# Fitting a nanobody to a mixed acidic and hydrophobic site on NADH-quinone oxidoreductase

This site sets charged groups among aromatic and aliphatic side chains, so a binder has to cover greasy surface without stranding the carboxylates beside it. The target is NADH-quinone oxidoreductase from Bacteroidota, possibly a single domain of it, and the binder is a nanobody. All structures and binding effects here are computed estimates that experiments would have to confirm.

Target sequence: MLNRQELTDIIRAIEPEAQFPEGTQLIEVVVPSEKLFALVEKLKSEPTTAFDYLVDETAVDFLTHMTMVYHLDSTKYRHLIVLKTMLTDRETPAIDSLTSLYPTAEFFEREVFDLFGIRFNNHPNLKRLYMEDDYGYPLRKDFRDEINIIER

Starting nanobody: QVQLQESGGGLVQAGGSLRLSCAASGRTFSIYSMGWFRQAPGKEREFVTAIFILSGGTNYADSVKGRFTISRDNAKNTAYLQMNSLKPEDTAVYYCAGRVILRGGDLVSSLYWGQGTQVTVSS

Predicted complex (target, then binder):
């Protein structure tokens, strides 16, 4: 039952470093990558936010950095938000796993690892989903393969 | 927008078979993976299987290995789930999911869900 301002105020109170880009259809929340797990944990457990549903977990490669993108919703309140965090280390990108909070994160994070090469700390079974171990990460913007599976 | 439409659900006796289909349609897009999740009453949605469209690489949840087979028809943007040796614990709403790259600029992957199809396995 929270409006946009009320939800934003609660999120900012939990994580003062959270930023809220303007002009978006959904509330977008940008946080430092090291703060993501704690924010999500709190948003799930707080009765007034009750973000119990991880709708999607994916990534975008911008060449200079990668951004993790999370869609979180409440099955009780239906107030969908988008969480984003920048991973500036493209050589060894990593972030804490959400598998302890959402069972579906196990699959999403294996898919992101397989396709982008982002590692997830504390994931119980982080291994490639589709590709052999020696294959590259086909959704990275600088990926090249003789077949060129993804064109840009 | 991209839309995913499941079909093929229904009632079947234990030991029987069903074949689910998931067809993707909509604006210009490239699908790079498709899969199935299921949700039984009172339980959280769980992964069943997925396929990477270009390579054909597949993954299966342990509970369905050897009984379920995912396949694809890339020309039709369709994935199929052949479910054999069905058990009462397979009873659930089955959701198709697809990862789509929308054309027209930066590579942006988006997850799309179907509306679900009921599978009921009677004992």
């Amino acid at each position: 039952m929270l409006n946009r301002q009320e939800l934003t105020d609660i999120i900012r109170a939990i994580e003062p470093e959270a930023q809220f880009p303007e002009g978006t259809q959904l509330i977008e929340v940008v946080v430092p990558s090291e703060k993501l797990f704690a924010l999500v944990e709190k948003l799930k457990s707080e009765p007034t936010t009750a973000f119990d549903y991880l709708v999607d977990e994916t990534a975008v490669d911008f060449l200079t950095h990668m951004t993790m993108v999370y869609h979180l919703d409440s099955t009780k309140y239906r107030h969908l938000i988008v969480l984003k965090t920048m991973l500036t280390d493209r050589e060894t990108p990593a972030i804490d796993s959400l598998t302890s909070l959402y069972p579906t994160a196990e699959f999403f994070e294996r898919e992101v690892f397989d396709l982008f090469g982002i590692r997830f700390n504390n994931h119980p079974n982080l291994k490639r989903l589709y590709m052999e171990d020696d294959y590259g990460y086909p959704l990275r913007k600088d990926f090249r393969d003789e077949i060129n599976i993804i064109e840009r | 927008q991209v839309q995913l439409q499941e079909s093929g659900g229904g009632l079947v006796q234990a030991g029987g078979s069903l074949r689910l289909s998931c067809a993707a349609s909509g604006r210009t897009f490239s699908i790079y993976s498709m899969g199935w999740f299921r949700q039984a009453p009172g339980k959280e949605r769980e992964f069943v299987t997925a396929i990477f469209i270009l390579s054909g690489g597949t993954n299966y949840a342990d509970s369905v290995k050897g009984r379920f087979t995912i396949s694809r028809d890339n020309a039709k943007n369709t994935a199929y789930l052949q479910m054999n040796s069905l058990k009462p614990e397979d009873t659930a709403v089955y959701y198709c999911a697809g990862r789509v790259i929308l054309r027209g600029g930066d590579l942006v992957s988006s997850l799309y869900w179907g509306q679900g199809t009921q599978v009921t396995v009677s004992s």

Residues are numbered sequentially along each chain, without an antibody numbering scheme. At the outset, nanobody framework residues F37 and F47 rest on the target's helical F107, CDR1 and CDR2 cover target L115 and Y130, and CDR3 reaches target D56, E111, L139 and K141. Every change is made in the nanobody, and each variant is compared with the incumbent, the best design so far.

## L102R

With L102R in CDR3, the modelled interface improves. Neither leucine nor arginine holds a steady contact with the target, so the gain has no direct explanation at this position. Elsewhere, nanobody L111 gains a backbone hydrogen bond to target D56, and nanobody W113 bonds to the backbone of target V55. The change may help the loop settle against that strand. This variant becomes the incumbent.

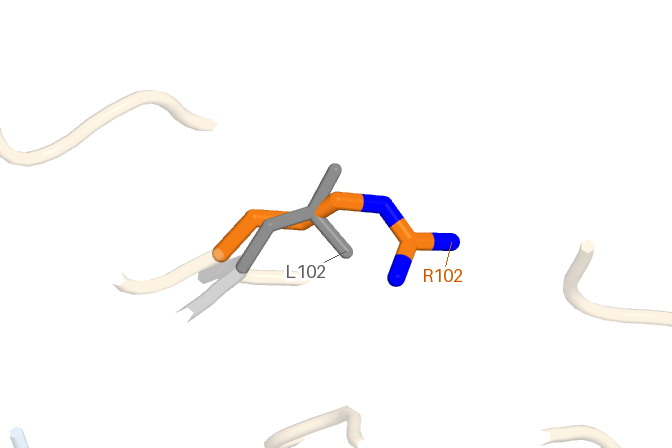
L102R is shown with no target residue near enough to draw; in the close-ups, old side chains are gray, new ones orange and target residues blue. Dashes in these pictures mark polar contacts in a single prediction; the text goes by what most predictions agree on, which may be fewer bonds.

## L54V and I101E

The modelled interface deteriorates when L54V in CDR2 is paired with I101E in CDR3. The shorter valine touches target N148 in place of I149. Isoleucine 101 lies against target L139 and I150, whereas glutamate only grazes I150. Nanobody D106 also loses its salt bridge to target K141. A carboxylate is plausibly a poor partner for these aliphatic residues, though the two changes cannot be judged separately.

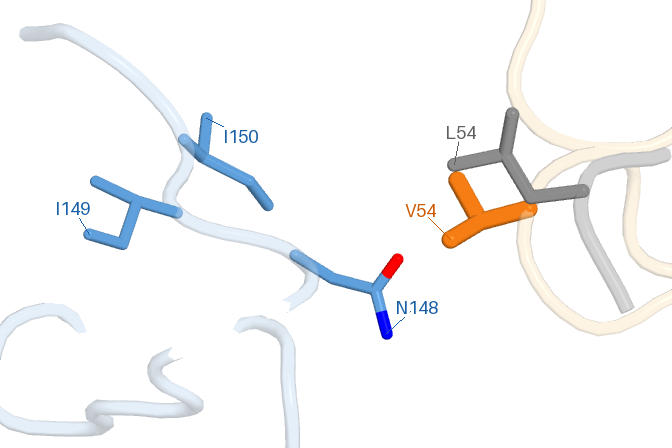
L54V is shown with target N148, I149 and I150.

## F52Y

Adding a hydroxyl through F52Y in CDR2 makes the modelled interface deteriorate. The ring stays on target Y130 and M131 but exchanges I149 for L115. The hydroxyl finds no hydrogen bond to the target, so the bulkier ring may be repositioned for little return. The incumbent keeps its phenylalanine.

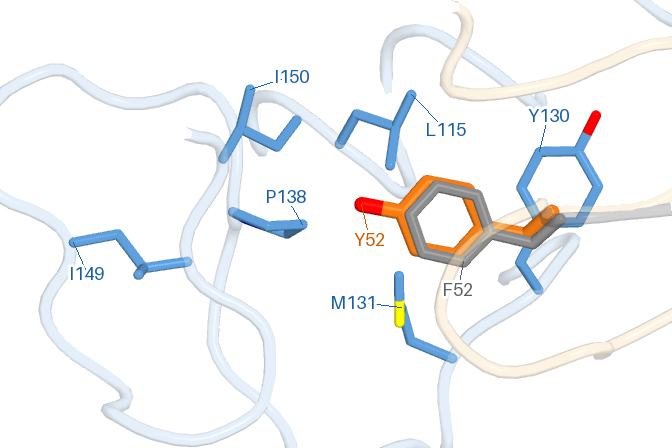
F52Y is shown with target L115, Y130, M131, P138, I149 and I150.

## R99F

R99F in CDR3 causes the modelled interface to deteriorate sharply. The arginine forms salt bridges with target D56 and E111, linking a strand to a helix. With phenylalanine, the nanobody cannot be placed reliably, so there are no new contacts to read. The likely problem is a neutral ring facing carboxylates that have lost their counter-charge.

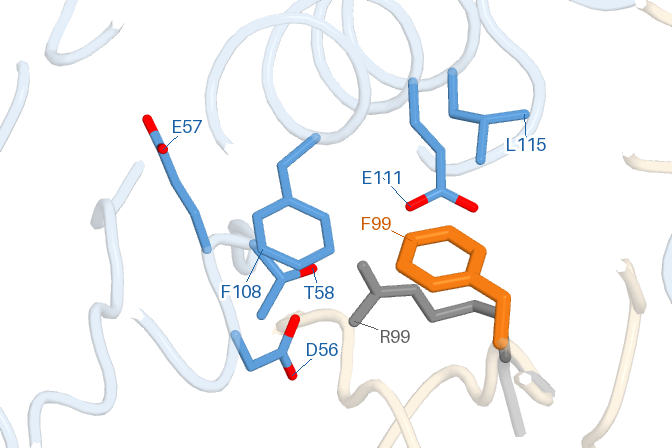
R99F, laid onto the incumbent's pose, is shown with target D56, E57, T58, F108, E111 and L115.

## R99K

Under the more conservative R99K, the modelled interface still deteriorates. Lysine keeps the salt bridges to target D56 and E111 and bonds to the backbone of E57. However, the pose shifts, and nanobody S33, D106 and S109 lose contacts with target Y130, F62 and T58, respectively. Arginine's longer reach and broad guanidinium group probably span the acids from a position that suits the rest of the binder, which charge alone does not ensure.

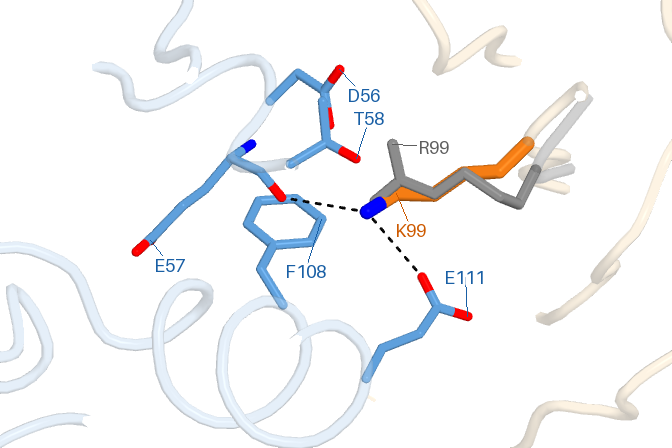
R99K is shown with target D56, E57, T58, F108 and E111.

## S33A and R99K

Combining S33A in CDR1 with R99K, the modelled interface deteriorates severely. No dependable pose emerges. In the incumbent, S33 hydrogen-bonds to target E111 and touches Y130, and alanine lacks the hydroxyl for that bond. Since R99K alone costs less, the serine appears to matter at least when lysine occupies position 99. Its value alongside arginine is untested.

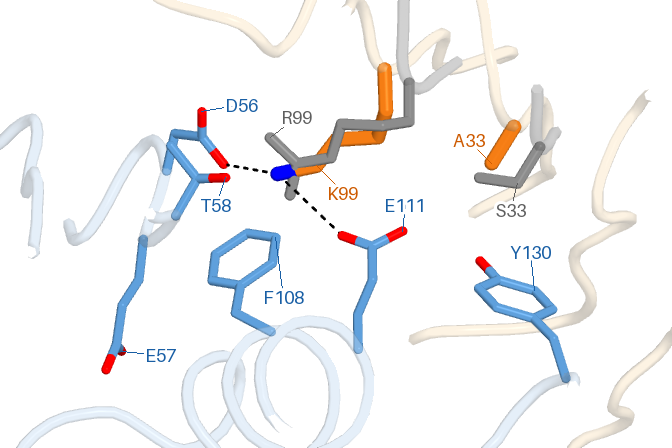
R99K and S33A are shown with target D56, E57, T58, F108, E111 and Y130.

## L54F and S109G

L54F in CDR2 and S109G in CDR3 give a variant whose modelled interface deteriorates. Phenylalanine finds no lasting partner where leucine meets target I149, and nanobody F52 loses I149 too. Glycine gives up the serine's hydrogen bond to target T58 and only brushes the strand. Either loss could be responsible, and a new contact between nanobody V108 and target V60 does not make up for them.

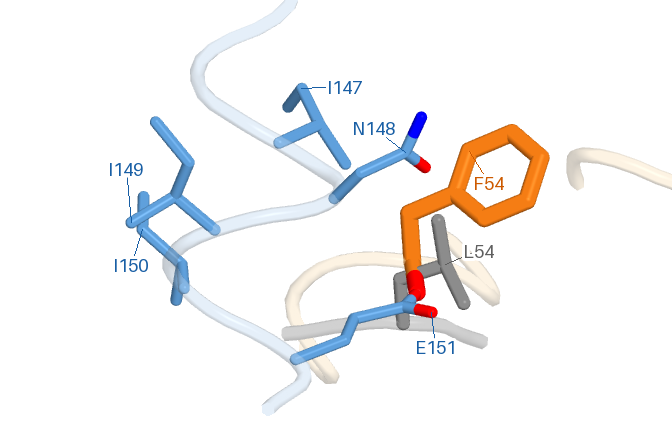
L54F is shown with target I147, N148, I149, I150 and E151.

## I51T

The modelled interface deteriorates with I51T in CDR2. Both side chains sit at the fringe of target Y130, so direct contacts explain little. Neighbouring nanobody F52 loses its contact with target I149, which suggests that isoleucine supports the shape of CDR2 better than the smaller, polar threonine.

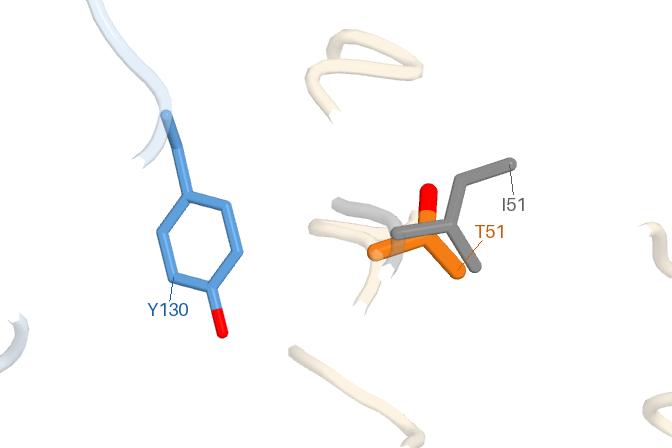
I51T is shown with target Y130.

## G105E and L107I

With G105E and L107I together in CDR3, the modelled interface improves greatly. Glycine 105 is only marginally in contact with target K141, while glutamate makes a backbone hydrogen bond to it; no new salt bridge appears. Isoleucine 107 keeps the leucine's contact with target L139 and lets go of R152.

Farther away, nanobody R45 meets target T104, and nanobody S33 switches its hydrogen bond from target E111 to Y130. Replacing a flexible glycine and adding a β-branched residue may steady the loop, but neither change can claim the gain alone. Both join R102 in the new incumbent.

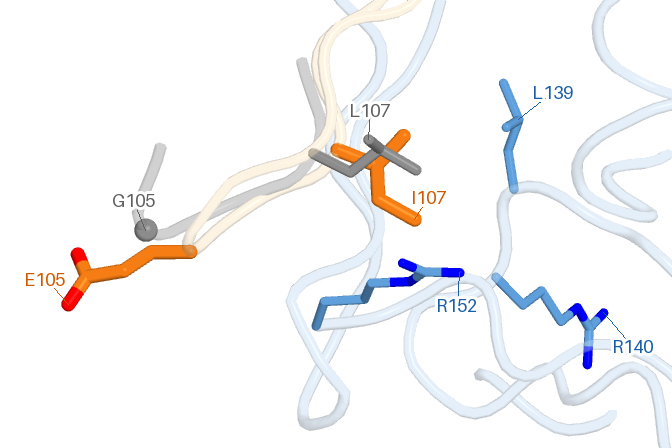
L107I and G105E are shown with target L139, R140 and R152.

## R99K and S109N

R99K with S109N makes the modelled interface deteriorate markedly. Lysine again pairs with target D56 and E111, and again the pose moves. Asparagine fails to reproduce the serine's hydrogen bond to target T58, and the salt bridge between nanobody E44 and target K44 disappears. Lysine alone also disrupts the T58 bond in the earlier background, so asparagine's share of the damage is uncertain.

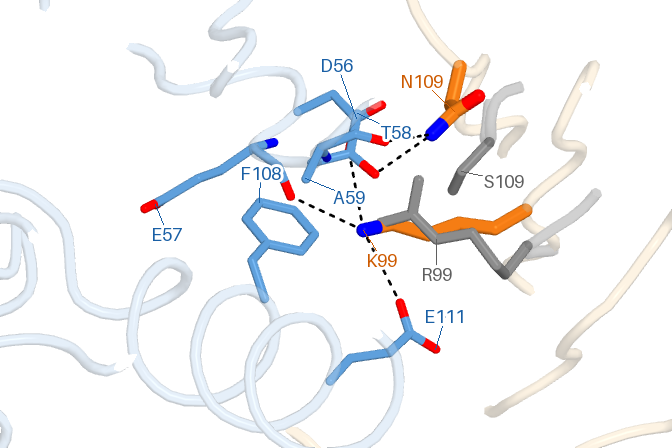
R99K and S109N are shown with target D56, E57, T58, A59, F108 and E111.

## R99K and I107F

When R99K is paired with I107F, the modelled interface deteriorates steeply. Phenylalanine lies along target R140, K141 and R152, leaving the L139 surface that isoleucine covers. Lysine retains its acidic partners in a shifted pose, while nanobody S33 parts from target Y130 and nanobody E44 from target K44. The ring may fit poorly, but its effect is entangled with a lysine that is unfavorable on its own.

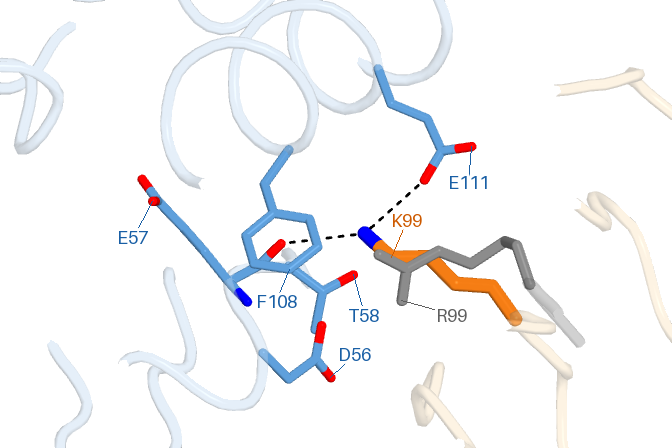
R99K is shown with target D56, E57, T58, F108 and E111.

## D106G

After D106G in CDR3, the modelled interface deteriorates by a wide margin. Aspartate forms a salt bridge with target K141 and rests against F62; glycine merely skims these residues and V60 and D61. As a lone change, this is good evidence for the side chain's importance. It probably ties the loop to both target segments, and glycine's flexibility may add to the cost.

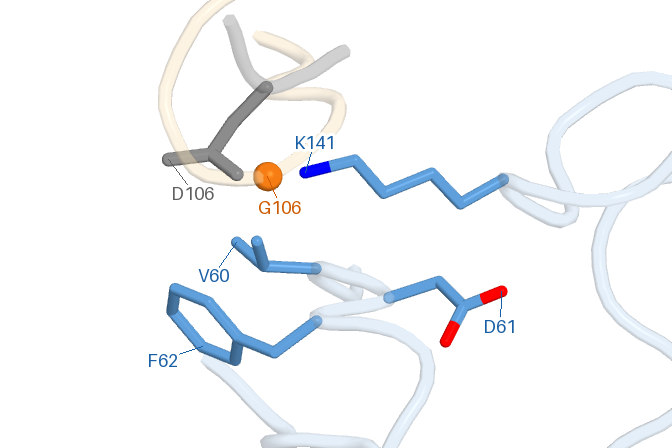
D106G is shown with target V60, D61, F62 and K141.

## Y32P

Y32P in CDR1 yields a modelled interface that deteriorates. Tyrosine covers target L115 and M131, whereas proline keeps no stable contact. Nanobody S33 regains its bond to target E111, but this does not compensate. Proline likely lacks the reach to cover this hydrophobic patch and may also distort the loop.

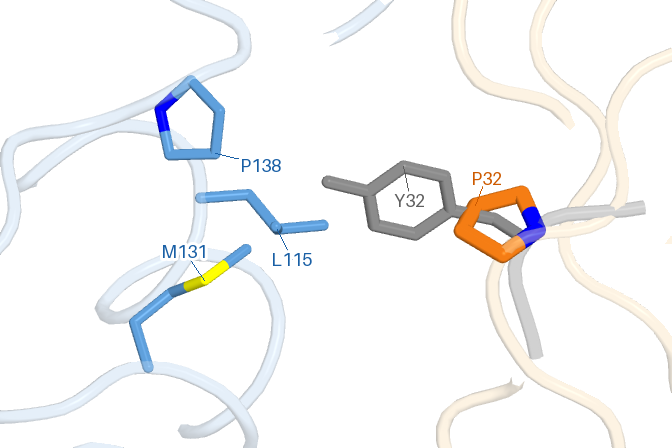
Y32P is shown with target L115, M131 and P138.

## F52E and E105D

The modelled interface improves with F52E in CDR2 and E105D in CDR3. Glutamate 52 stays against target Y130 but gives up the phenylalanine's contact with M131. Aspartate 105 preserves the backbone hydrogen bond to target K141, and nanobody S33 loses its hold on Y130. These contacts do not explain the gain or show which change supplies it. They do indicate that a ring is dispensable at position 52 in this background. Both changes pass into the incumbent.

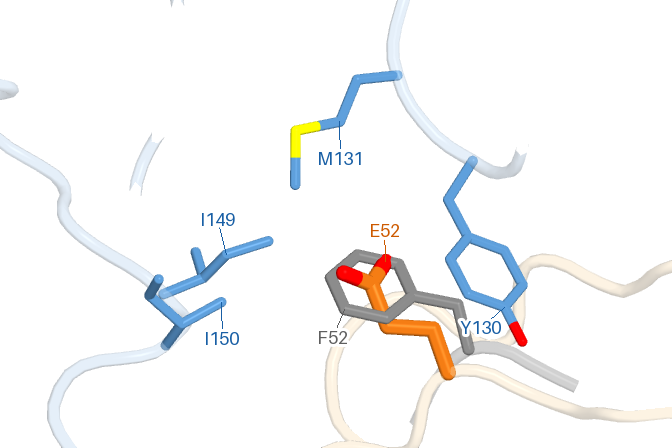
F52E is shown with target Y130, M131, I149 and I150.

## A50E and D105R

On introducing A50E in CDR2 and D105R in CDR3, the modelled interface deteriorates. Glutamate keeps the alanine's contact with target F107 and adds hydrogen bonding to Y130, but brings its negative charge close to target E111. Arginine 105 loses the backbone bond to target K141, itself positively charged. Nanobody F37 also comes off target F107. Repulsion at either changed position could outweigh the added bonding.

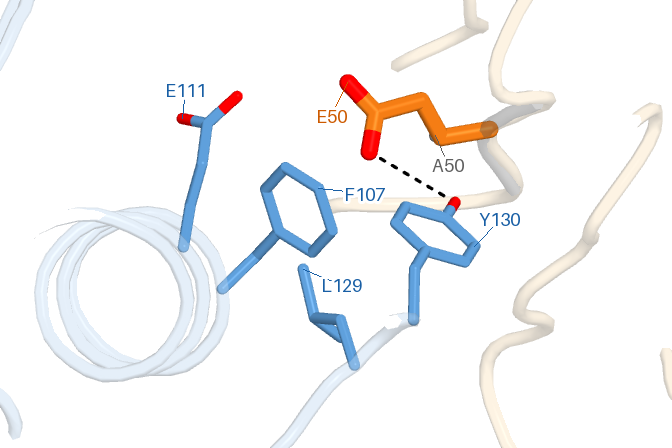
A50E is shown with target F107, E111, L129 and Y130.

## Y32F and L111F

Y32F in CDR1 and L111F in CDR3 leave the modelled interface essentially level with the incumbent's. Phenylalanine 32 retains target L115 and Y130 and adds M131 and R152. Phenylalanine 111 keeps the backbone bond to target D56 and the contact with F108 while reaching F107. Meanwhile, nanobody F37 loses target F108 and nanobody A50 loses F107, so the packing seems to be redistributed with no net benefit. Neither change is kept.

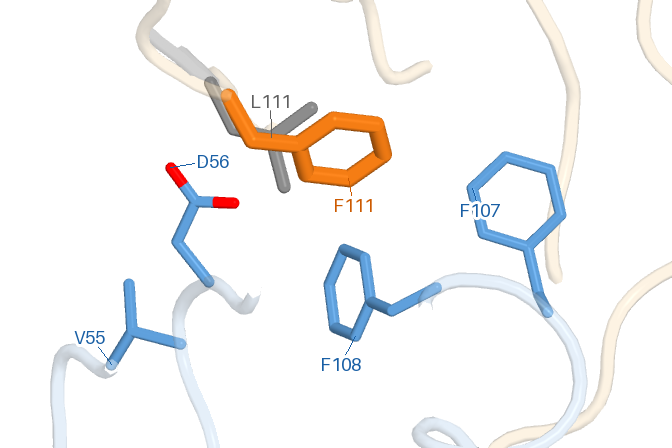
L111F is shown with target V55, D56, F107 and F108.

## S110T

With S110T in CDR3, the modelled interface holds about steady. Serine and threonine both make only glancing contact with target D56, so the extra methyl group apparently has little to gain or disturb. The incumbent keeps serine.

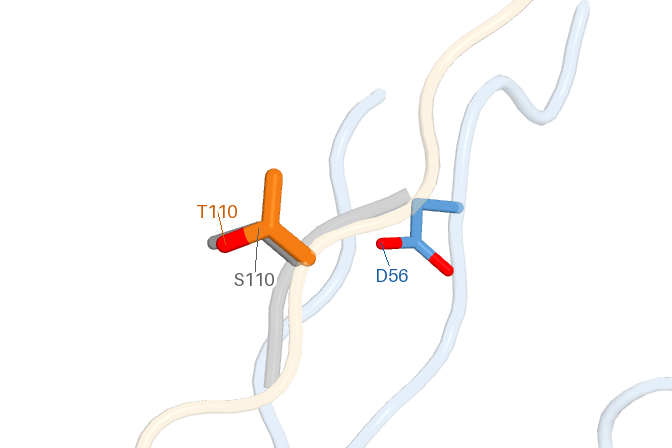
S110T is shown with target D56.

## The resulting design

The best design overall is the F52E and E105D variant, which differs from the start by F52E, L102R, G105D and L107I. Its modelled interface improves greatly on the original, and its pose is predicted with confidence.

Final nanobody: QVQLQESGGGLVQAGGSLRLSCAASGRTFSIYSMGWFRQAPGKEREFVTAIEILSGGTNYADSVKGRFTISRDNAKNTAYLQMNSLKPEDTAVYYCAGRVIRRGDDIVSSLYWGQGTQVTVSS

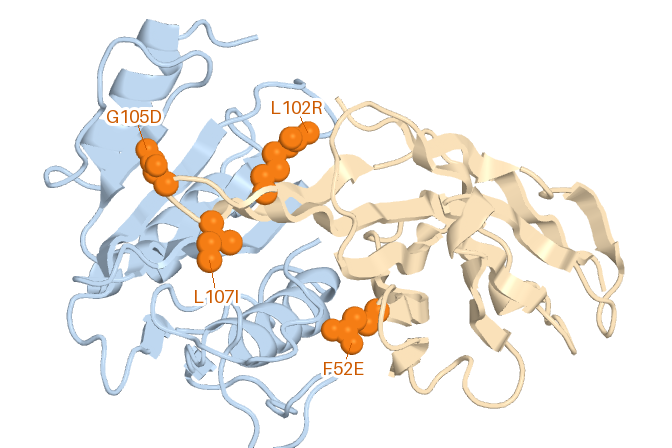
The final complex is shown with the target pale blue, the nanobody pale orange and the side chains that differ from the start as orange spheres.

## What this target wants from a binder

The predictions most clearly favor two charged anchors in CDR3: arginine at 99 between target D56 and E111, and aspartate at 106 against target K141 and F62. Around them, the favored design has an acidic residue at 105 with a backbone bond to K141, and serine at 109 bonded to target T58. Nanobody L111 and W113 bond to the target's V55–D56 strand, contacts that appear once arginine replaces leucine at 102.

For the hydrophobic surfaces, the models favor an aromatic ring at nanobody position 32 over target L115, aliphatic residues at 101 and 107 on target L139, and isoleucine at 51 supporting CDR2. Nanobody F37, F47 and A50 cover target F107, while nanobody E44 and R45 engage target K44 and Y53, though these framework residues are never varied. Position 52 accepts glutamate alongside D105, and positions 110 and 111 appear to tolerate the substitutions tried.

The predictions argue against lysine or phenylalanine at 99, glycine at 106, proline at 32, threonine at 51 and tyrosine at 52. On weaker evidence from paired changes, they also discourage placing an acid near target E111 or L139, or a base beside K141. Added contacts alone are a poor guide here, and a change is best judged by whether the anchors and the surrounding pose survive it.